Designing a minibinder against the tRNA methyltransferase TrmD

Our target is an alphaproteobacterial tRNA (guanine-N(1)-)-methyltransferase: MLNKSWIAKVITLYPEMFPGTLGCSILGNALRENIWSLEVLNLRDYGVGKHNEVDNTPSGGGPGMVLRPDVIDDAVVAATQNINPADADWSIINLTPRGDPLTQKISLEIAKMKGAILLCGRFEGVDQRVIDKWRMREISIGDFIITGGEIAAQALIDSVVRNLPGVLGNNLSTVDESFSDGLLEYPQYTKPSVWNGKKVPAVLLSGNHNKVRDWKRKKSRELTKNRRPDLLSKLKKNP

We start from this helical minibinder of 75 residues: SAVLEFVNLRAEASQLLEQLPDDEAEGPAERVLELRERDLELRDRPGNNDAEIRELIRQLRAVVRELQRLVARRQ

A model of the two together, with the target as the first chain:
Amino acid sequence: MLNKSWIAKVITLYPEMFPGTLGCSILGNALRENIWSLEVLNLRDYGVGKHNEVDNTPSGGGPGMVLRPDVIDDAVVAATQNINPADADWSIINLTPRGDPLTQKISLEIAKMKGAILLCGRFEGVDQRVIDKWRMREISIGDFIITGGEIAAQALIDSVVRNLPGVLGNNLSTVDESFSDGLLEYPQYTKPSVWNGKKVPAVLLSGNHNKVRDWKRKKSRELTKNRRPDLLSKLKKNP
Amino acid sequence: SAVLEFVNLRAEASQLLEQLPDDEAEGPAERVLELRERDLELRDRPGNNDAEIRELIRQLRAVVRELQRLVARRQ
């Protein structure tokens, strides 16, 4: 490929976690084909003192440790290597539970950029001043706590890269997959037509394309109503 | 830029310091810390501080060369 690849620059205390799952299957093939590329910066390298310290106790008290703003700032400066800082096609992202939820829309937006700098937090998080200095976008992968931002960064990269040309083969834009129209995807069936005494819904075997489409839309709305009624509420509000 | 070059060079110093026992690392680590504090102060000033940061780069390169010699003697 002679085209420029989409670039992920990851700042982490655990560089060995990358590429991790991103090196496998479809994402791994895309990485080897240079459709996207991965640069991993070891946050420890920007630590201070003879022990390369990266954290300190939280101001105002409380348990745990917080990543130092001067350490993070140096790592972000290093991540700007070989990019044009005046180019607005880069996003600097802090992966954090307090961030905005990762959505298909966000993944598509980032896929259209040249790349992203992804900060993987540990401990109680990152000093707010450096988040503010770089105007970092804060993104969450869900309402649960994990040990660090590395898994969240992998989820974000996976969701972005699958939207790049050449990664999913011939069906790069599917309007029927989950969240493409703001709803959950309809239930799926395959062979055999009878299993465990249960039949594939007859409409799906009927050959009637209009009835199949209507069934799929009905089921998509039913699943969304039962599992994610908040998504239905969003459809009734400002677009 | 000068700030990027300083940051990269300091990261190299940090990697070398990790390879030394504490008693050999203490002196060079103190010098690296002093240069870093001066860099932070310069970055807080408005305007273009590249010439001043490049002087810090010169001094940091001397520390990195010393660290390289110390690490090499242990191999």

The site has an acidic side, where target residues D70, D73 and D74 lie along a helix that continues to V77, with Q81 just beyond. Beside it, R44, D45 and Y46 lead into a loop running from G47 to N52. The binder's first helix stretches from Q81 across Y46 to N52, while its second faces V48, K50 and the acidic patch.

All the structures and binding effects here come from computation, and only experiments could confirm them. Each variant is built on the best design so far, which we call the baseline, and compared with it.

We begin with L4E and R36Y, a pair predicted to weaken binding greatly. In the starting design, binder L4 rests against target V77 and Q81. Binder R36 lies against V48, hydrogen bonds to the backbone of D70, and forms salt bridges with D70 and D74. The variant cannot be placed reliably, so its contacts are unknown. Either a charge beside V77 or a bulky ring among the aspartates could be responsible, and we keep neither mutation.

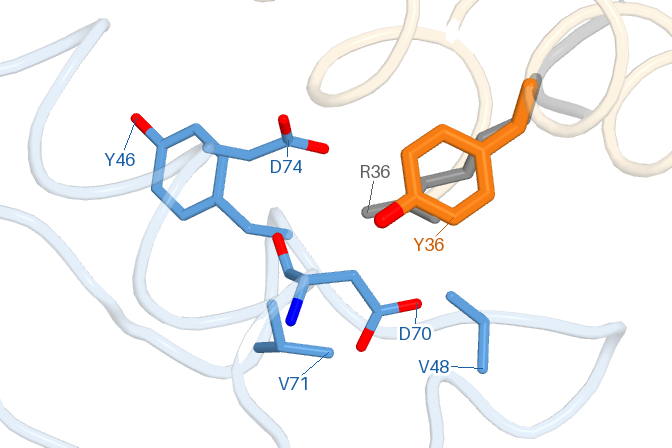
R36Y is overlaid on the earlier design's pose near target V48, D70 and D74, with the old side chain gray, the new one orange and target residues blue. In every panel, a dashed line is a polar contact in that particular model; some don't hold up in repeat predictions, and the text doesn't count them.

With S14N, computed binding goes up. The serine, on the first helix, hydrogen bonds to target N52 and the backbone of D45. Asparagine loses the hydrogen bonds to N52, though it still touches that residue, and now reaches the backbone of both D45 and G47. Its short amide seems well suited to this exposed stretch of main chain. S14N enters the baseline.

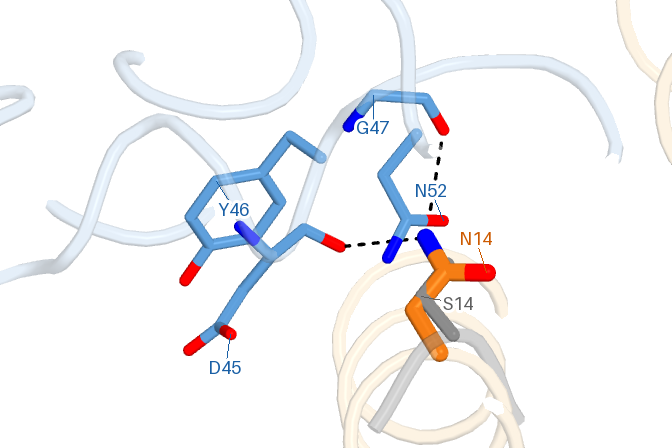
S14N is shown with target D45, Y46, G47 and N52.

One turn back along the helix, A11V is predicted to bind more weakly. Both alanine and valine sit against target D45 and Y46, but elsewhere binder V7 loses contact with V77, N8 with Q81, and N14 no longer nestles against D45. The branched side chain may push the helix slightly off the surface. Alanine stays.

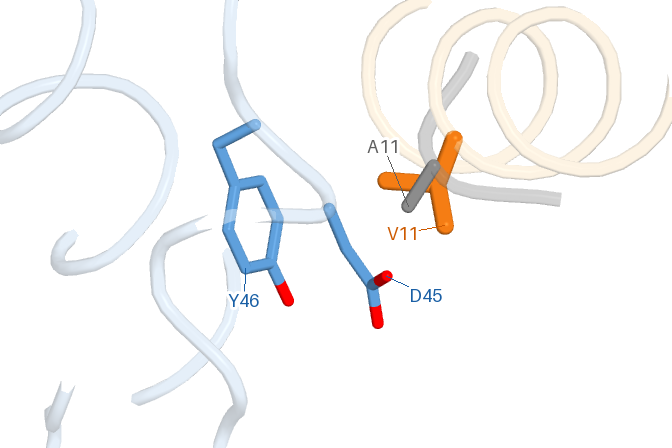
A11V is shown beside target D45 and Y46.

Next comes a charge reversal, E18R, and the modelled interface improves greatly. The glutamate offers a hydrogen bond to target N52. Arginine keeps it, lies along R44 and N52, and adds a salt bridge with D45, while binder N14 regains a hydrogen bond to N52. A long, positive side chain probably suits the neighborhood of D45 better than another acid does. We carry E18R forward.

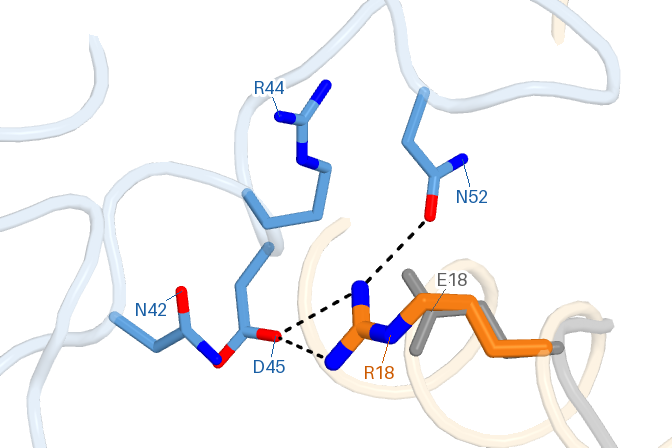
E18R is shown among target N42, R44, D45 and N52.

On the second helix, R43K is predicted to weaken binding sharply. Arginine pairs with both target D73 and D74, whereas lysine pairs only with D74. The charge is the same, so the likely difference is geometry: the broad guanidinium group can span neighboring carboxylates in a way that lysine's compact amine does not. The baseline retains R43.

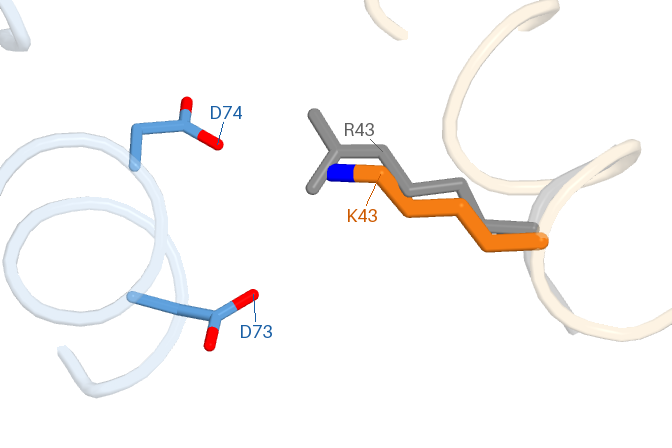
R43K is shown facing target D73 and D74.

Now take R36F, for which computed binding falls steeply. The arginine sits close to the like charge of target R68, but it also supplies salt bridges to D70 and D74. Phenylalanine can offer those acids neither a charge nor a conventional hydrogen bond, and no dependable pose emerges. This suggests that the ring at position 36 could have been enough to spoil the earlier tyrosine variant too. We discard R36F.

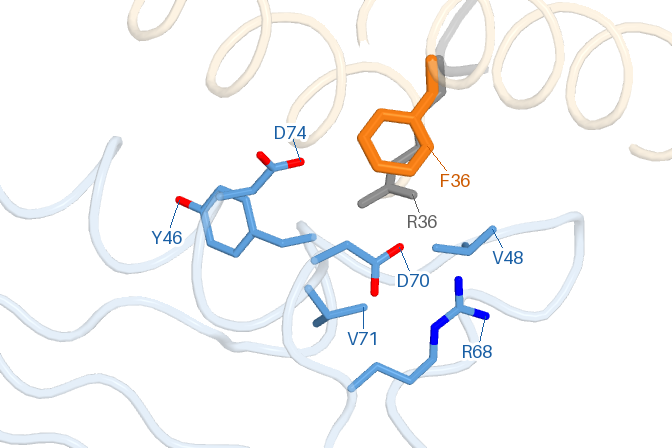
R36F is overlaid on the earlier design's pose near target V48, R68, D70 and D74.

The N14Y variant is predicted to bind far more weakly. In the baseline, asparagine ties together target N52 and the backbone of D45 and G47. With tyrosine, the binder's position is too uncertain to read contacts from. The ring is plausibly too large for a spot so close to the loop, and N14 remains.

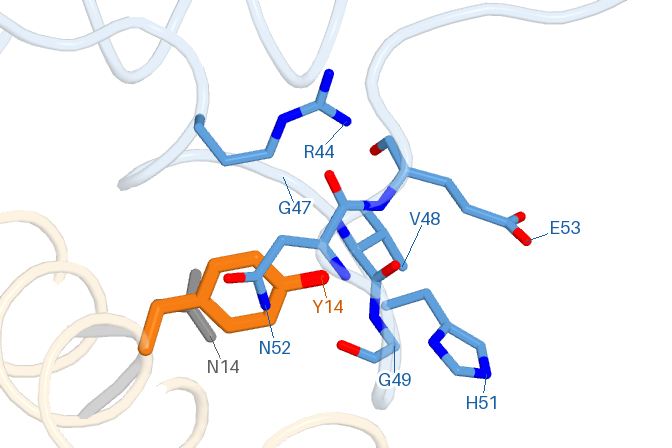
N14Y is overlaid on the earlier design's pose beside the target loop, including G47, G49 and N52.

When N14Q is combined with R18W, the modelled interface deteriorates. Glutamine still bonds to target N52 and the G47 backbone, but trades the backbone of D45 for that of G49. Tryptophan lies against R44, H51 and N52, giving up arginine's salt bridge to D45 and its hydrogen bond to N52. Both positions thus let go of D45, which may explain the decline, although we cannot apportion the blame. Neither mutation is kept.

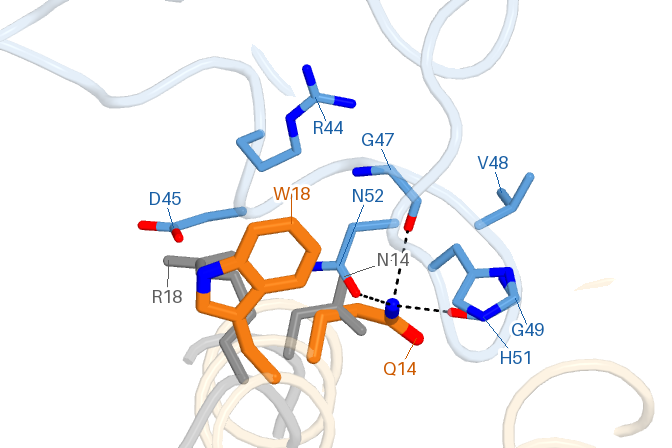
N14Q and R18W are shown with target R44, D45, G47, G49, H51 and N52.

Together, R36H and D39S are predicted to strengthen binding. Histidine gives up arginine's salt bridges, but hydrogen bonds to target D70 and avoids the like-charge encounter with R68. Position 39 has no lasting contact with the target as either aspartate or serine. Elsewhere, binder R10 settles against Y46, L33 against V48 and L40 against D70.

Perhaps histidine, smaller than phenylalanine or tyrosine and still polar, lets the helix sit closer. Removing D39 may also ease repulsion from the acidic patch. The two effects cannot be separated here, and both mutations join the baseline.

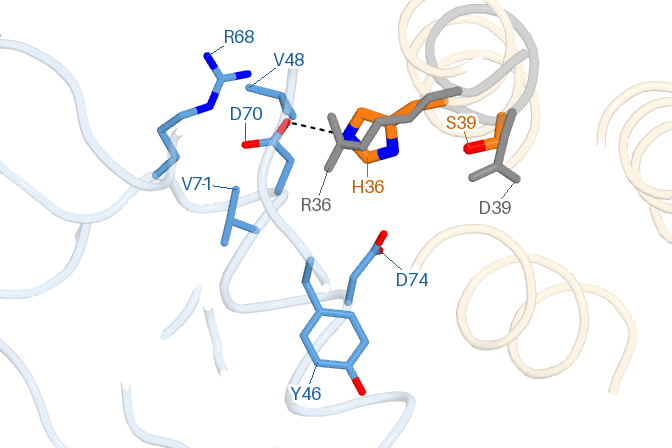
R36H and D39S are shown with target residues including V48, R68, D70 and D74.

Back on the first helix, L4K with R10H sends computed binding far down. Lysine loses leucine's contact with target V77, though it touches Q81 and hydrogen bonds to its backbone. R10 links the two sides of the site, pairing with D74, resting on Y46 and bonding to the backbone of Y46 and G47. Histidine preserves only the bond to G47. Losing that link is a plausible cause, but L4K may contribute, and we drop both.

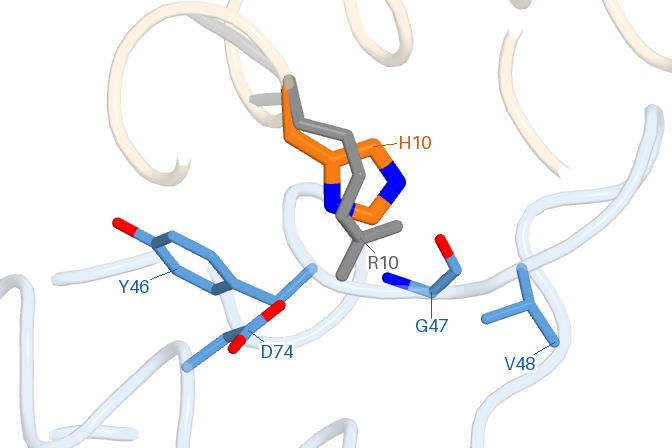
R10H is shown with target Y46, G47, V48 and D74.

V7Y is predicted to bind much more weakly. Valine fits among target Y46, D74 and V77. Tyrosine still touches D74 and V77 but loses Y46, and the hydrogen bond from binder N8 to Q81 disappears. The space apparently suits a compact hydrophobic group better than a long ring, so valine stays.

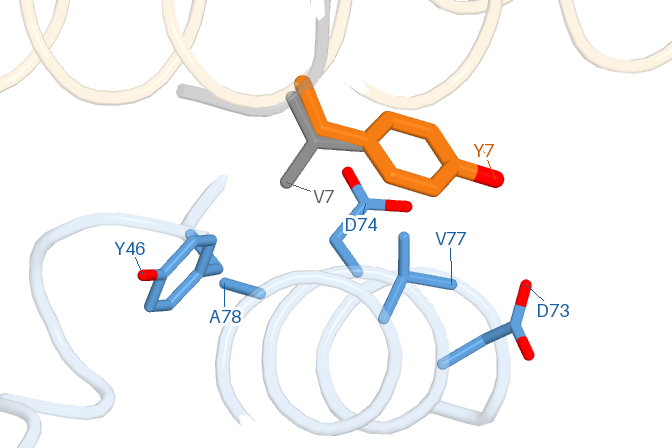
V7Y is shown among target Y46, D73, D74, V77 and A78.

L4M leaves computed binding essentially unchanged. Methionine covers target V77 and Q81 as leucine does. The bond between N8 and Q81 is lost here as well, which suggests that it matters little on its own. The baseline keeps leucine.

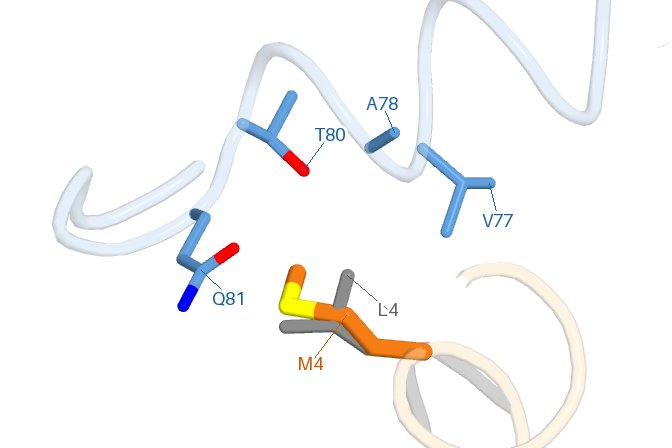
L4M is shown beside target V77, A78, T80 and Q81.

With L33A, the modelled interface holds about steady. Leucine leans on target V48, while alanine only grazes it. This hydrophobic contact seems to contribute little, but with nothing gained, L33 stays.

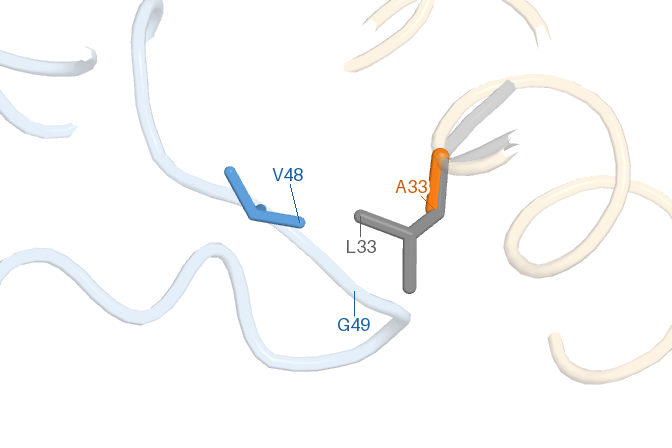
L33A is shown next to target V48 and G49.

L4A is predicted to bind about as tightly as the baseline. Alanine hardly reaches target V77 and Q81, so leucine's packing there appears dispensable. That points toward R10H in the earlier pair, although a charged residue at position 4 could carry its own cost. We leave L4 in place.

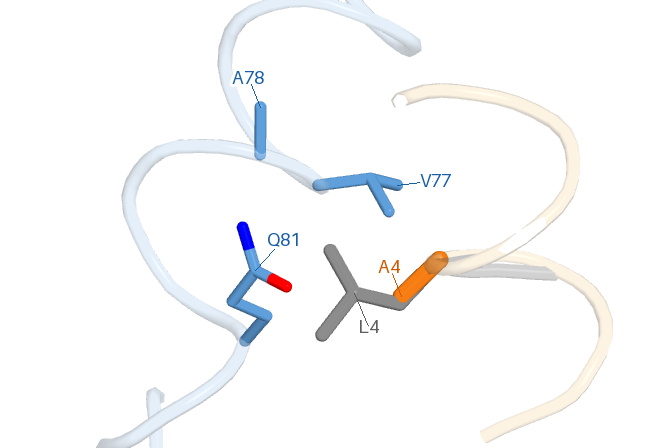
L4A is shown with target V77, A78 and Q81.

E26D makes no appreciable difference to computed binding. The shorter acid preserves the salt bridge with target K50 and also lies against that lysine, whose flexibility probably accommodates either length. The baseline keeps E26.

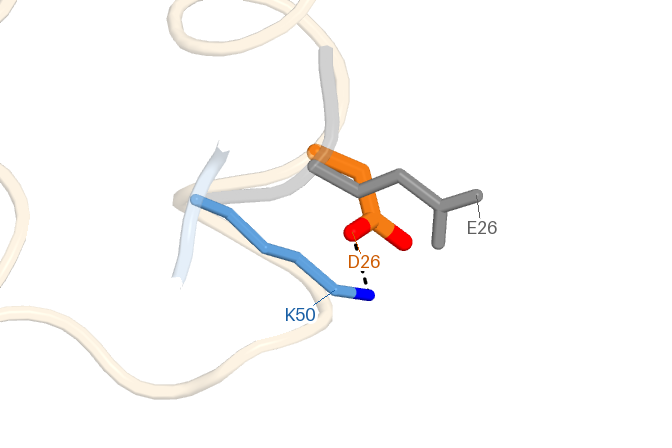
E26D is shown with target K50.

The best design overall carries S14N, E18R, R36H and D39S. It is predicted to bind far more tightly than the starting design, with a confidently modelled interface, and its sequence is: SAVLEFVNLRAEANQLLRQLPDDEAEGPAERVLELHERSLELRDRPGNNDAEIRELIRQLRAVVRELQRLVARRQ

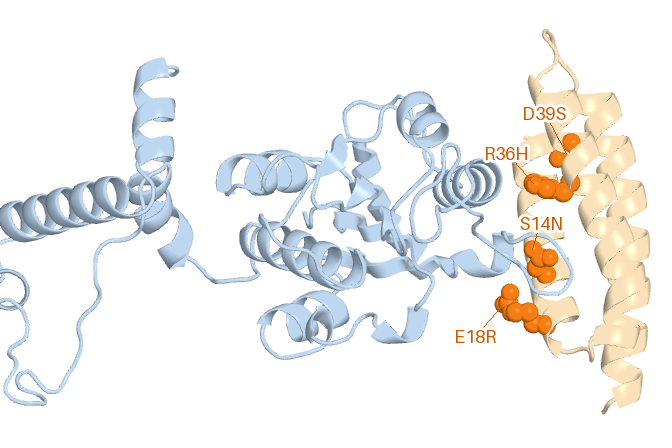
The final complex is shown with the target pale blue, the binder pale orange and the side chains that differ from the start as orange spheres.

So what does this target want? The predictions favor a binder that engages both D45 and the acidic helix. Near D45, they favor asparagine at binder position 14 to meet the loop backbone, and arginine at 18 to form a salt bridge. At D73 and D74, they favor arginine over lysine at 43, with R10 probably important as the link from D74 to Y46. Near D70, they favor histidine at 36 together with serine at 39.

Close to Y46, the preferred side chains are compact, with valine at 7 and alanine at 11. The edges are more forgiving: position 4 accepts leucine, methionine or alanine, 33 accepts leucine or alanine, and 26 accepts either acid. The predictions argue against large aromatic rings at 7, 14 and 36, extra bulk at 11, and changes that loosen the hold on D45, D73 or D74 without compensating contacts.